# Varying an antibody against Exportin-4

The target was Exportin-4: MMAAALGPPEVIAQLENAAKVLMAPPSMVNTEQRQHAEHIFLSFRKSKSPFAVCKHILETSKVDYVLFQAATAIMEAVVREWILLEKASIESLRTFLLTYVLQRPHKLWPVQFSLHC

The starting antibody Fv, numbered sequentially along each chain: VH: EVQLVQSGAEVKKPGESLKISCKGSGYSFTDSYIGWVRQMPGKGLEWMGVIDMDDSYTRYSPSFQGQVTISADKSISTAYLQWSSLKASDTAMYYCARDLFGFIVLDDEVDESVWGKGTTVTVSS VL: QSVLTQPPSASGTPGQRVTISCSGSSSNIEKNVVYWYQQLPGTAPKLFIYRNNERPSGVPDRFSGSKSGTSASLAISGLRSEDEADYYCAADDIENFLFVFGTGTKVTVL

Co-folded model of the target and the binder:
Amino acid sequence: MMAAALGPPEVIAQLENAAKVLMAPPSMVNTEQRQHAEHIFLSFRKSKSPFAVCKHILETSKVDYVLFQAATAIMEAVVREWILLEKASIESLRTFLLTYVLQRPHKLWPVQFSLHC
Amino acid sequence: EVQLVQSGAEVKKPGESLKISCKGSGYSFTDSYIGWVRQMPGKGLEWMGVIDMDDSYTRYSPSFQGQVTISADKSISTAYLQWSSLKASDTAMYYCARDLFGFIVLDDEVDESVWGKGTTVTVSS
Amino acid sequence: QSVLTQPPSASGTPGQRVTISCSGSSSNIEKNVVYWYQQLPGTAPKLFIYRNNERPSGVPDRFSGSKSGTSASLAISGLRSEDEADYYCAADDIENFLFVFGTGTKVTVL
Repeated sequence: MMAAALGPPEVIAQLENAAKVLMAPPSMVNTEQRQHAEHIFLSFRKSKSPFAVCKHILETSKVDYVLFQAATAIMEAVVREWILLEKASIESLRTFLLTYVLQRPHKLWPVQFSLHC
Repeated sequence: EVQLVQSGAEVKKPGESLKISCKGSGYSFTDSYIGWVRQMPGKGLEWMGVIDMDDSYTRYSPSFQGQVTISADKSISTAYLQWSSLKASDTAMYYCARDLFGFIVLDDEVDESVWGKGTTVTVSS
Repeated sequence: QSVLTQPPSASGTPGQRVTISCSGSSSNIEKNVVYWYQQLPGTAPKLFIYRNNERPSGVPDRFSGSKSGTSASLAISGLRSEDEADYYCAADDIENFLFVFGTGTKVTVL
């Protein structure tokens, strides 16, 4: 594992803060703040080769929305970068995600996520 | 390589409109945020706002909200900063730069931060 | 409005270590990454530190960044005459969705 692949430690705090904004009542945040929080996740989802960072997020965050976004980012990155990934790496990621999802009590995880695995 | 080319110096009178430009080259149109920075003579740097060149998502500093318009023309990889009615207090150097947006990105070109050379705007009677 | 506060000036003789403080808040420095920019007279700012303590390619390793709590610091070891410039800290402010510059520090080499 290469330490440089994890990115800055503040990234989890950023994602958790954005999730808090998206869940906040309208009296606490305005529309522009919500749009920016949504944009943070959209930008995160576009990350190139986010696998190590997202696996770390899945292992350390306790915020359900952040966990969902990290898992989604892995799946979207596999789809975008499939040609560049070794088959063994794809199978390792698939096994990790399936094991992770099955170990969680989140019954509302999207069926689409499971199918991409 | 990646460059930001800003439009030339402007000398204007109060009340006139102005639109200055920042054209990118050597980068993917959809992968960039362009921030605008004001520096008044002898003063520090002030973040004015940012635009996502992919979808024109725009964020303004509260100090500049309603005072300027940030926009983009995606077809020519160009961002704009625009005033409808200039004031003498708008006299400053204006920079554009990549990636001056208030959030953290992964595996990004942040360490390759690119700034334009600036556009001097002078507003005087 | 969020503002990052820096001393207006700092100085040293060649070879000395100079530090520049940057004071912010929990919404910016504490919870987000910090950047440092050098601005030589008459030129655009140049990124010297990103992600709190990382240097872009081409920035000498005598420049170092750190942060603790709501404060950040830029250190210049082995001060040289070419380091005479204005230095700005900056940070994201994810709670307010802003990018914020510090007030700036003029470094003078004596």

All structures and outcomes here are computed predictions, and none has been confirmed by experiment.

## Heavy CDR-H3, CDR-H2 and light CDR-L1

Were the binder to take on heavy G102P and light N32S, the predicted result would be better binding. Heavy G102 had only grazed target H36, whereas proline also brushed Q14 and I40. Light S32 came just within reach of target L6 and E10. Such faint contacts explained little, though proline may have stiffened CDR-H3 in a useful shape. Both changes were kept.

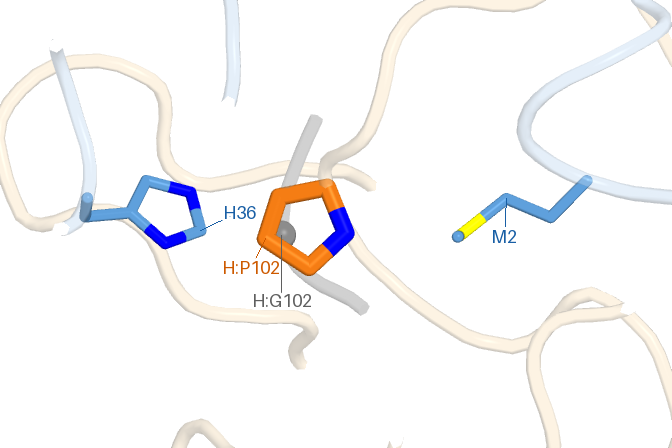
Heavy G102P near target M2 and H36, with the old side chain gray, the new one orange and target residues blue. Only one of the repeated predictions is pictured each time, with dashes for its possible hydrogen bonds; only those that persist from model to model count as bonds in the text.

As I read the prediction, heavy D52R, D54G, Y57W and R59N were a large loss for binding. In CDR-H2, D52 and Y57 had hydrogen-bonded to target H39 and H36, while D54 and R59 formed salt bridges with target K46 and E32. The variant could not be placed reliably, perhaps because so many polar pairings were disturbed at once.

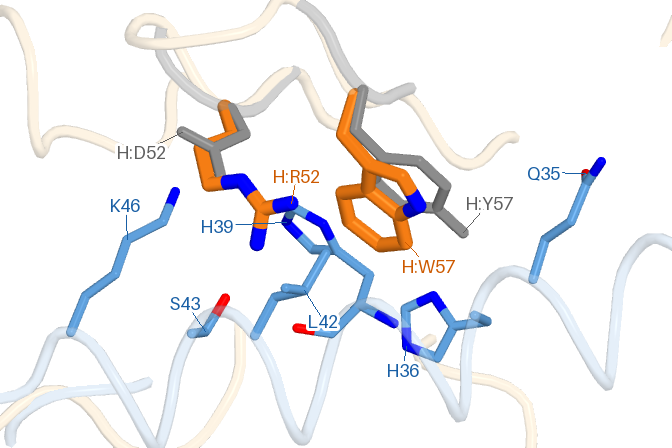
Heavy D52R and Y57W, overlaid on the earlier pose, near target H36, H39 and K46.

Computationally, the binder carrying heavy F101K and light E30G compared favorably with the best design so far. Neither position held a lasting contact before or after, so any effect was probably indirect. The pose shifted: heavy F103 gained packing against target I40 and S43, and heavy I104 moved from target Q14 and L15 to E10. Both changes were carried forward.

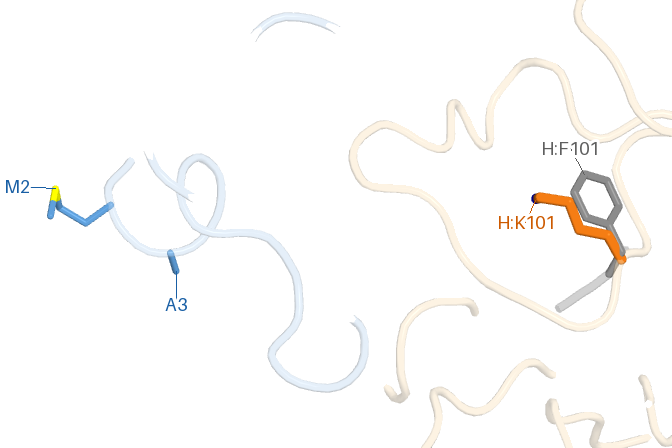
Heavy F101K with target M2 and A3.

## Light CDR-L3 and the heavy-chain loops

With light V33L and F97H, the modelled interaction was undermined. Light L33 added target P8 to its contact with E10. Light F97, however, had nestled among target V21, Q33, H36, A37 and I40, and histidine retained only H36. A smaller, polar ring probably suited this largely hydrophobic patch less well.

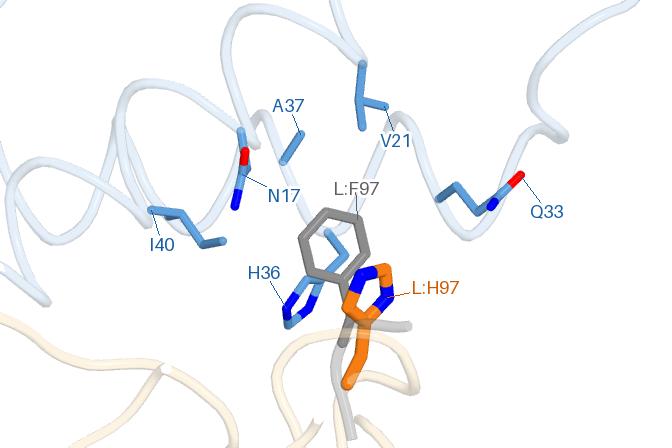
Light F97H among target V21, Q33, H36, A37 and I40.

For heavy D54S and L106I, the predicted call was no real difference. Serine gave up the salt bridge to target K46, and isoleucine lost target V11 while holding F44, S47, P50 and V53. The salt bridge may have been dispensable, unless the changes offset each other. Neither was kept.

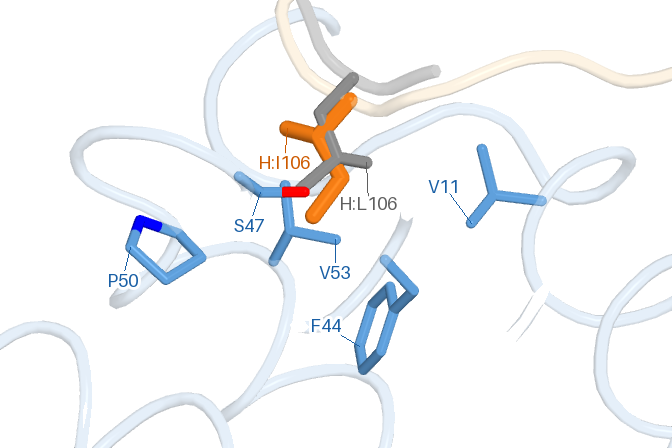
Heavy L106I beside target V11, F44, S47, P50 and V53.

The variant with heavy Y33I, D52F, Y57M and F103Y was predicted to bind far more loosely than the best design so far. Nonpolar side chains at heavy 33, 52 and 57 could not make the former hydrogen bonds to target H39 and H36. Heavy Y103 kept target I40 and S43 but left both histidines. A new hydrogen bond from heavy D55 to H39 apparently did not compensate.

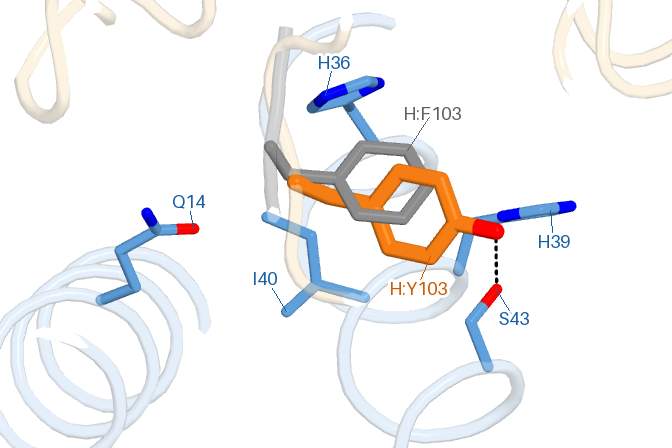
Heavy F103Y near target H36, H39, I40 and S43.

Were the binder to adopt heavy Y33N, F103L and L106H with light F97Y, weaker binding would be expected. The pose moved, heavy N33 lost target H39, and heavy L103 turned to target Q14 and F44. Heavy H106 left its hydrophobic patch, while light Y97 hydrogen-bonded to target N17 but packed only against H36 and I40. New salt bridges to target K46 and K48 seemed a poor exchange for the lost packing.

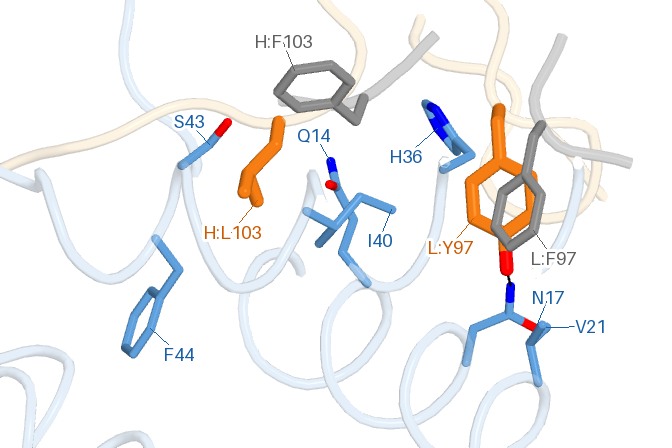
Light F97Y and heavy F103L near target Q14, N17, H36, I40 and F44.

To my eye, heavy Y57T and F103S were a large predicted loss. Both original rings had lain against target H36 and H39, and small hydroxyl side chains probably could not cover that surface. No dependable pose emerged.

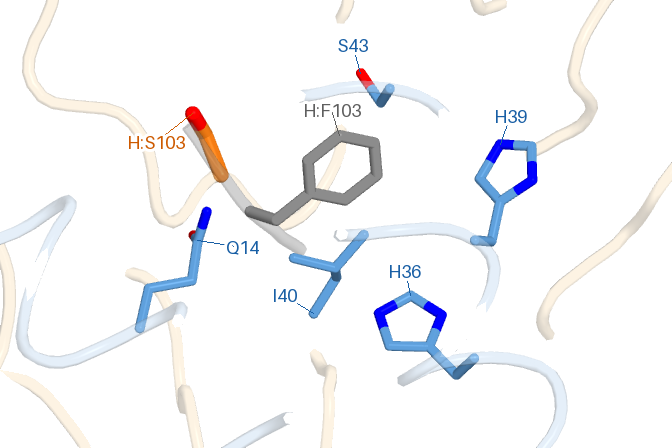
Heavy F103S, overlaid on the earlier pose, near target H36, H39, I40 and S43.

In the computation, the binder carrying heavy L106I, V110P and S113Q with light N96K bound better than the best design so far. Heavy I106 rested on target S47, P50 and V53, giving up V11 and F44, and the other three positions made no lasting contact. The contacts did not explain the gain, although loop shape may have contributed. All four changes were kept.

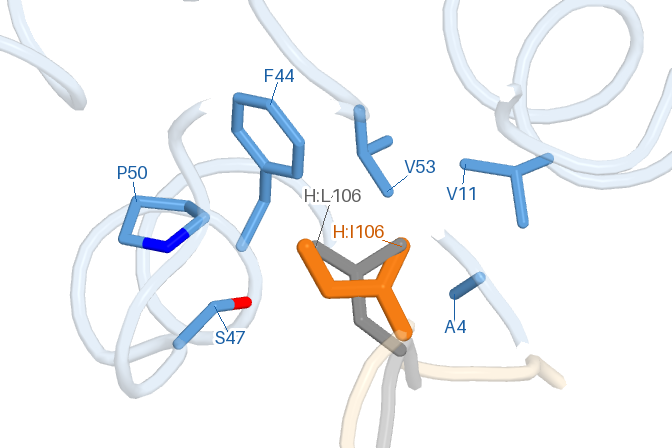
Heavy L106I with target V11, F44, S47, P50 and V53.

## Around target H36 and H39

Owing to heavy Y33A and D52N, the predicted interaction was severely weakened. Alanine lost touch with target H39, and asparagine still lay against it but no longer hydrogen-bonded. Losing both bonds in so small a variant suggested that H39 was a key anchor, though the two changes could not be weighed separately.

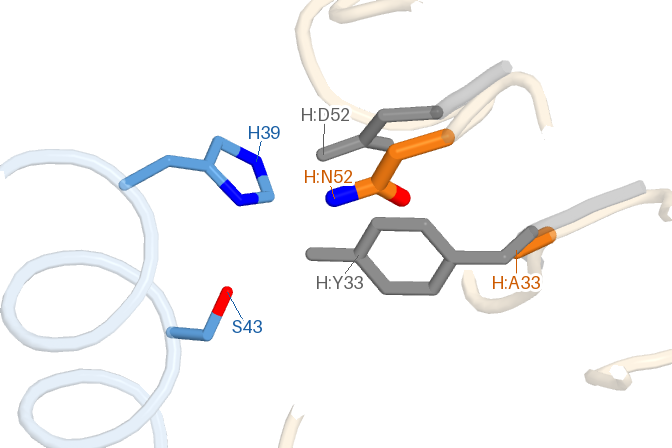
Heavy D52N and Y33A beside target H39 and S43.

For heavy D52E, D54T, Y57H and F103M, the computed verdict was much worse. Heavy E52 and H57 preserved the hydrogen bonds to target H39 and H36, but packing on the histidines thinned. Heavy M103 only skimmed target Q14 and S43, and heavy T54 lost K46. Hydrogen bonds alone were apparently not enough.

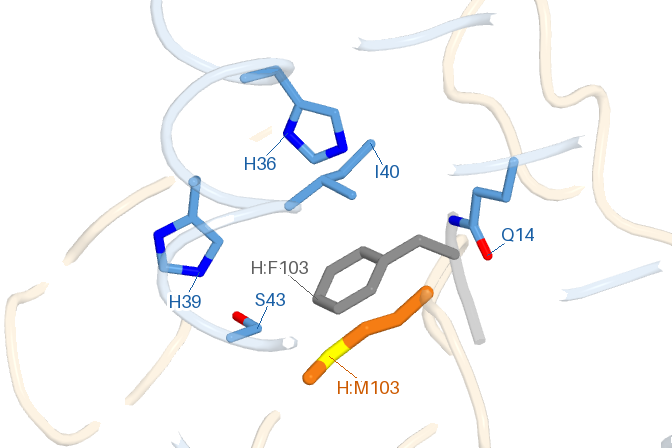
Heavy F103M near target Q14, H36, H39, I40 and S43.

## CDR-H3 and its neighbors

The variant with heavy D55L, I106L and D107V plus light S32T was expected to bind far less tightly than the best design so far. Heavy L106 regained target V11 and F44 but left S47 and P50. Heavy V107 could not replace aspartate's hydrogen bond to the backbone of target K48, and heavy P102 and F103 slipped off target H36. Heavy 55 and light 32 remained marginal contacts, so a displaced CDR-H3 was a plausible cause.

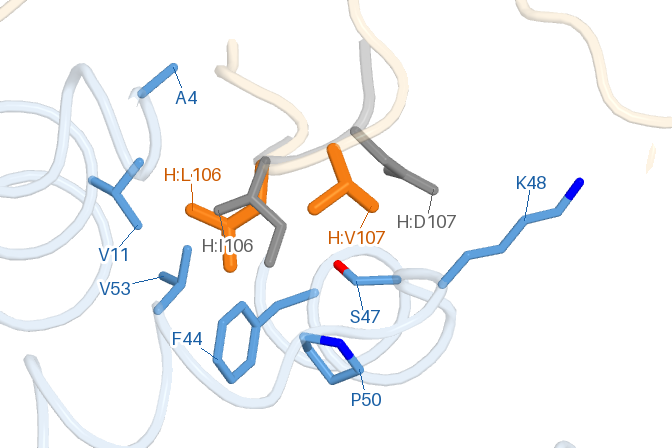
Heavy I106L and D107V near target V11, F44, S47, K48 and P50.

Were the binder to take on heavy P102G and Q113S, both returns to the starting residues, it would be predicted to lose affinity. Proline had by now settled against target H36, whereas glycine made no lasting contact, and heavy F103 lost H36 too. Heavy 113 stayed clear of the target. This fitted the idea that proline braced the loop, without isolating its effect.

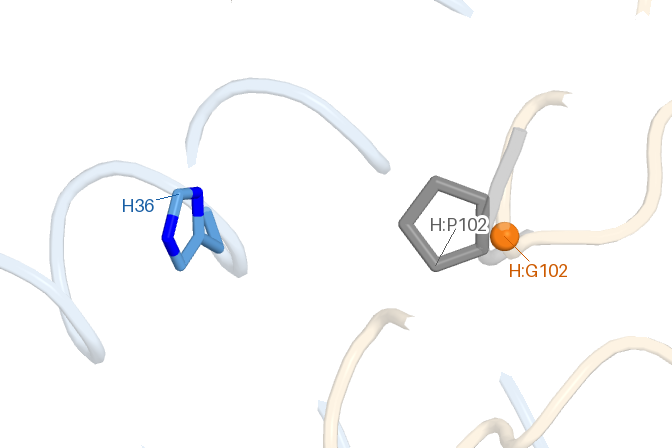
Heavy P102G beside target H36.

The way I see it, heavy D55G and I104R were a non-event for predicted binding. Heavy D55 had scarcely reached target H39. Heavy R104 traded packing on target E10 and V11 for A5 and L6, keeping the backbone hydrogen bond to Q14. Heavy D52 lost H39, but new hydrogen bonds from heavy Y33 to target S43 and heavy R59 to target H36 may have compensated. The changes were not kept.

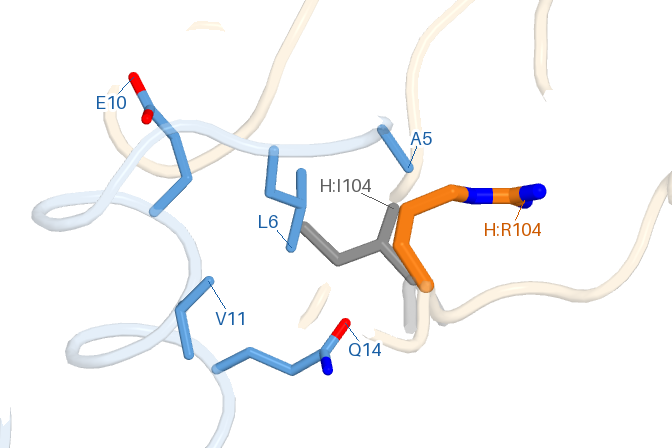
Heavy I104R near target A5, L6, E10, V11 and Q14.

## The light-chain loops and CDR-H2

Computationally, the binder carrying heavy I104G with light K31D, I94A and F97L compared unfavorably with the best design so far. Heavy G104 lost the packing on target E10 and V11, and light A94 lost target A13 and N17. Light L97 left target V21, A37 and I40, while light 31 stayed peripheral. The pose shifted, plausibly because three hydrophobic side chains had shrunk together.

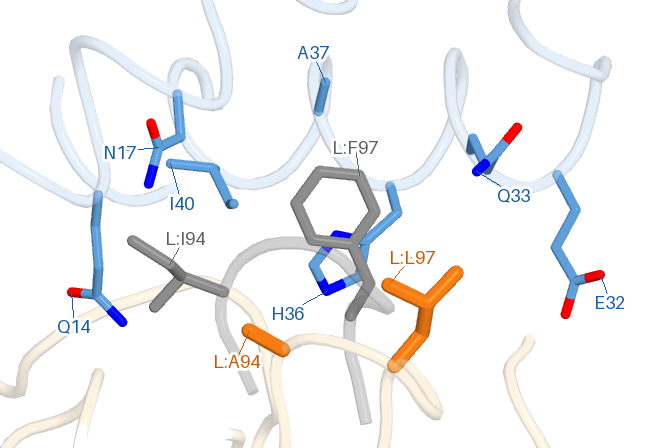
Light F97L and I94A near target N17, Q33, H36, A37 and I40.

With heavy Y57N and light S32T, the modelled interaction was weakened. Heavy N57 kept target H39 but lost Q35 and H36, including the hydrogen bond. Light 32 merely brushed target E10 either way, making the missing tyrosine the likelier cause.

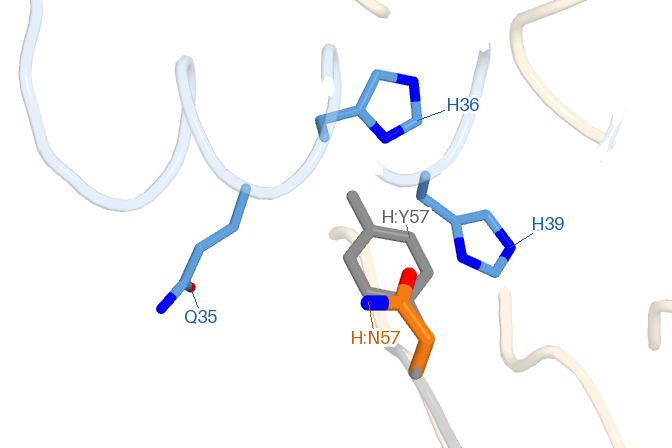
Heavy Y57N beside target Q35, H36 and H39.

## The whole interface

The best design overall carried heavy F101K, G102P, L106I, V110P and S113Q with light E30G, N32S and N96K. It had a confidently modelled interface and was predicted to bind far better than the start.

Its sequence was: VH: EVQLVQSGAEVKKPGESLKISCKGSGYSFTDSYIGWVRQMPGKGLEWMGVIDMDDSYTRYSPSFQGQVTISADKSISTAYLQWSSLKASDTAMYYCARDLKPFIVIDDEPDEQVWGKGTTVTVSS VL: QSVLTQPPSASGTPGQRVTISCSGSSSNIGKSVVYWYQQLPGTAPKLFIYRNNERPSGVPDRFSGSKSGTSASLAISGLRSEDEADYYCAADDIEKFLFVFGTGTKVTVL

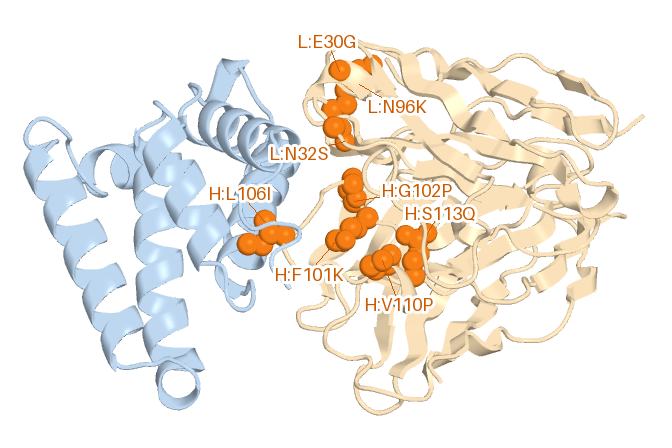
The final complex, with the target pale blue, the binder pale orange and side chains that differ from the start as orange spheres.

The predictions favored a binder built around target H36 and H39, with hydrogen bonds from heavy Y33, D52 and Y57, aromatic packing from heavy F103, and proline at heavy 102. They also favored phenylalanine at light 97 against target V21, A37 and I40, an aliphatic side chain at heavy 106 against target P50 and V53, and heavy D107 bonding to the backbone of target K48. Light I94 covered target A13, while light V33, N52 and K67 met target E10.

Heavy 54, 55 and 104 tolerated some substitutions, and the gains came largely with changes at or beyond the edge of the interface. The predictions argued against replacing the aromatic residues at heavy 33, 57 and 103 or light 97. Every variant that did so fared worse, though always with more than one change at a time.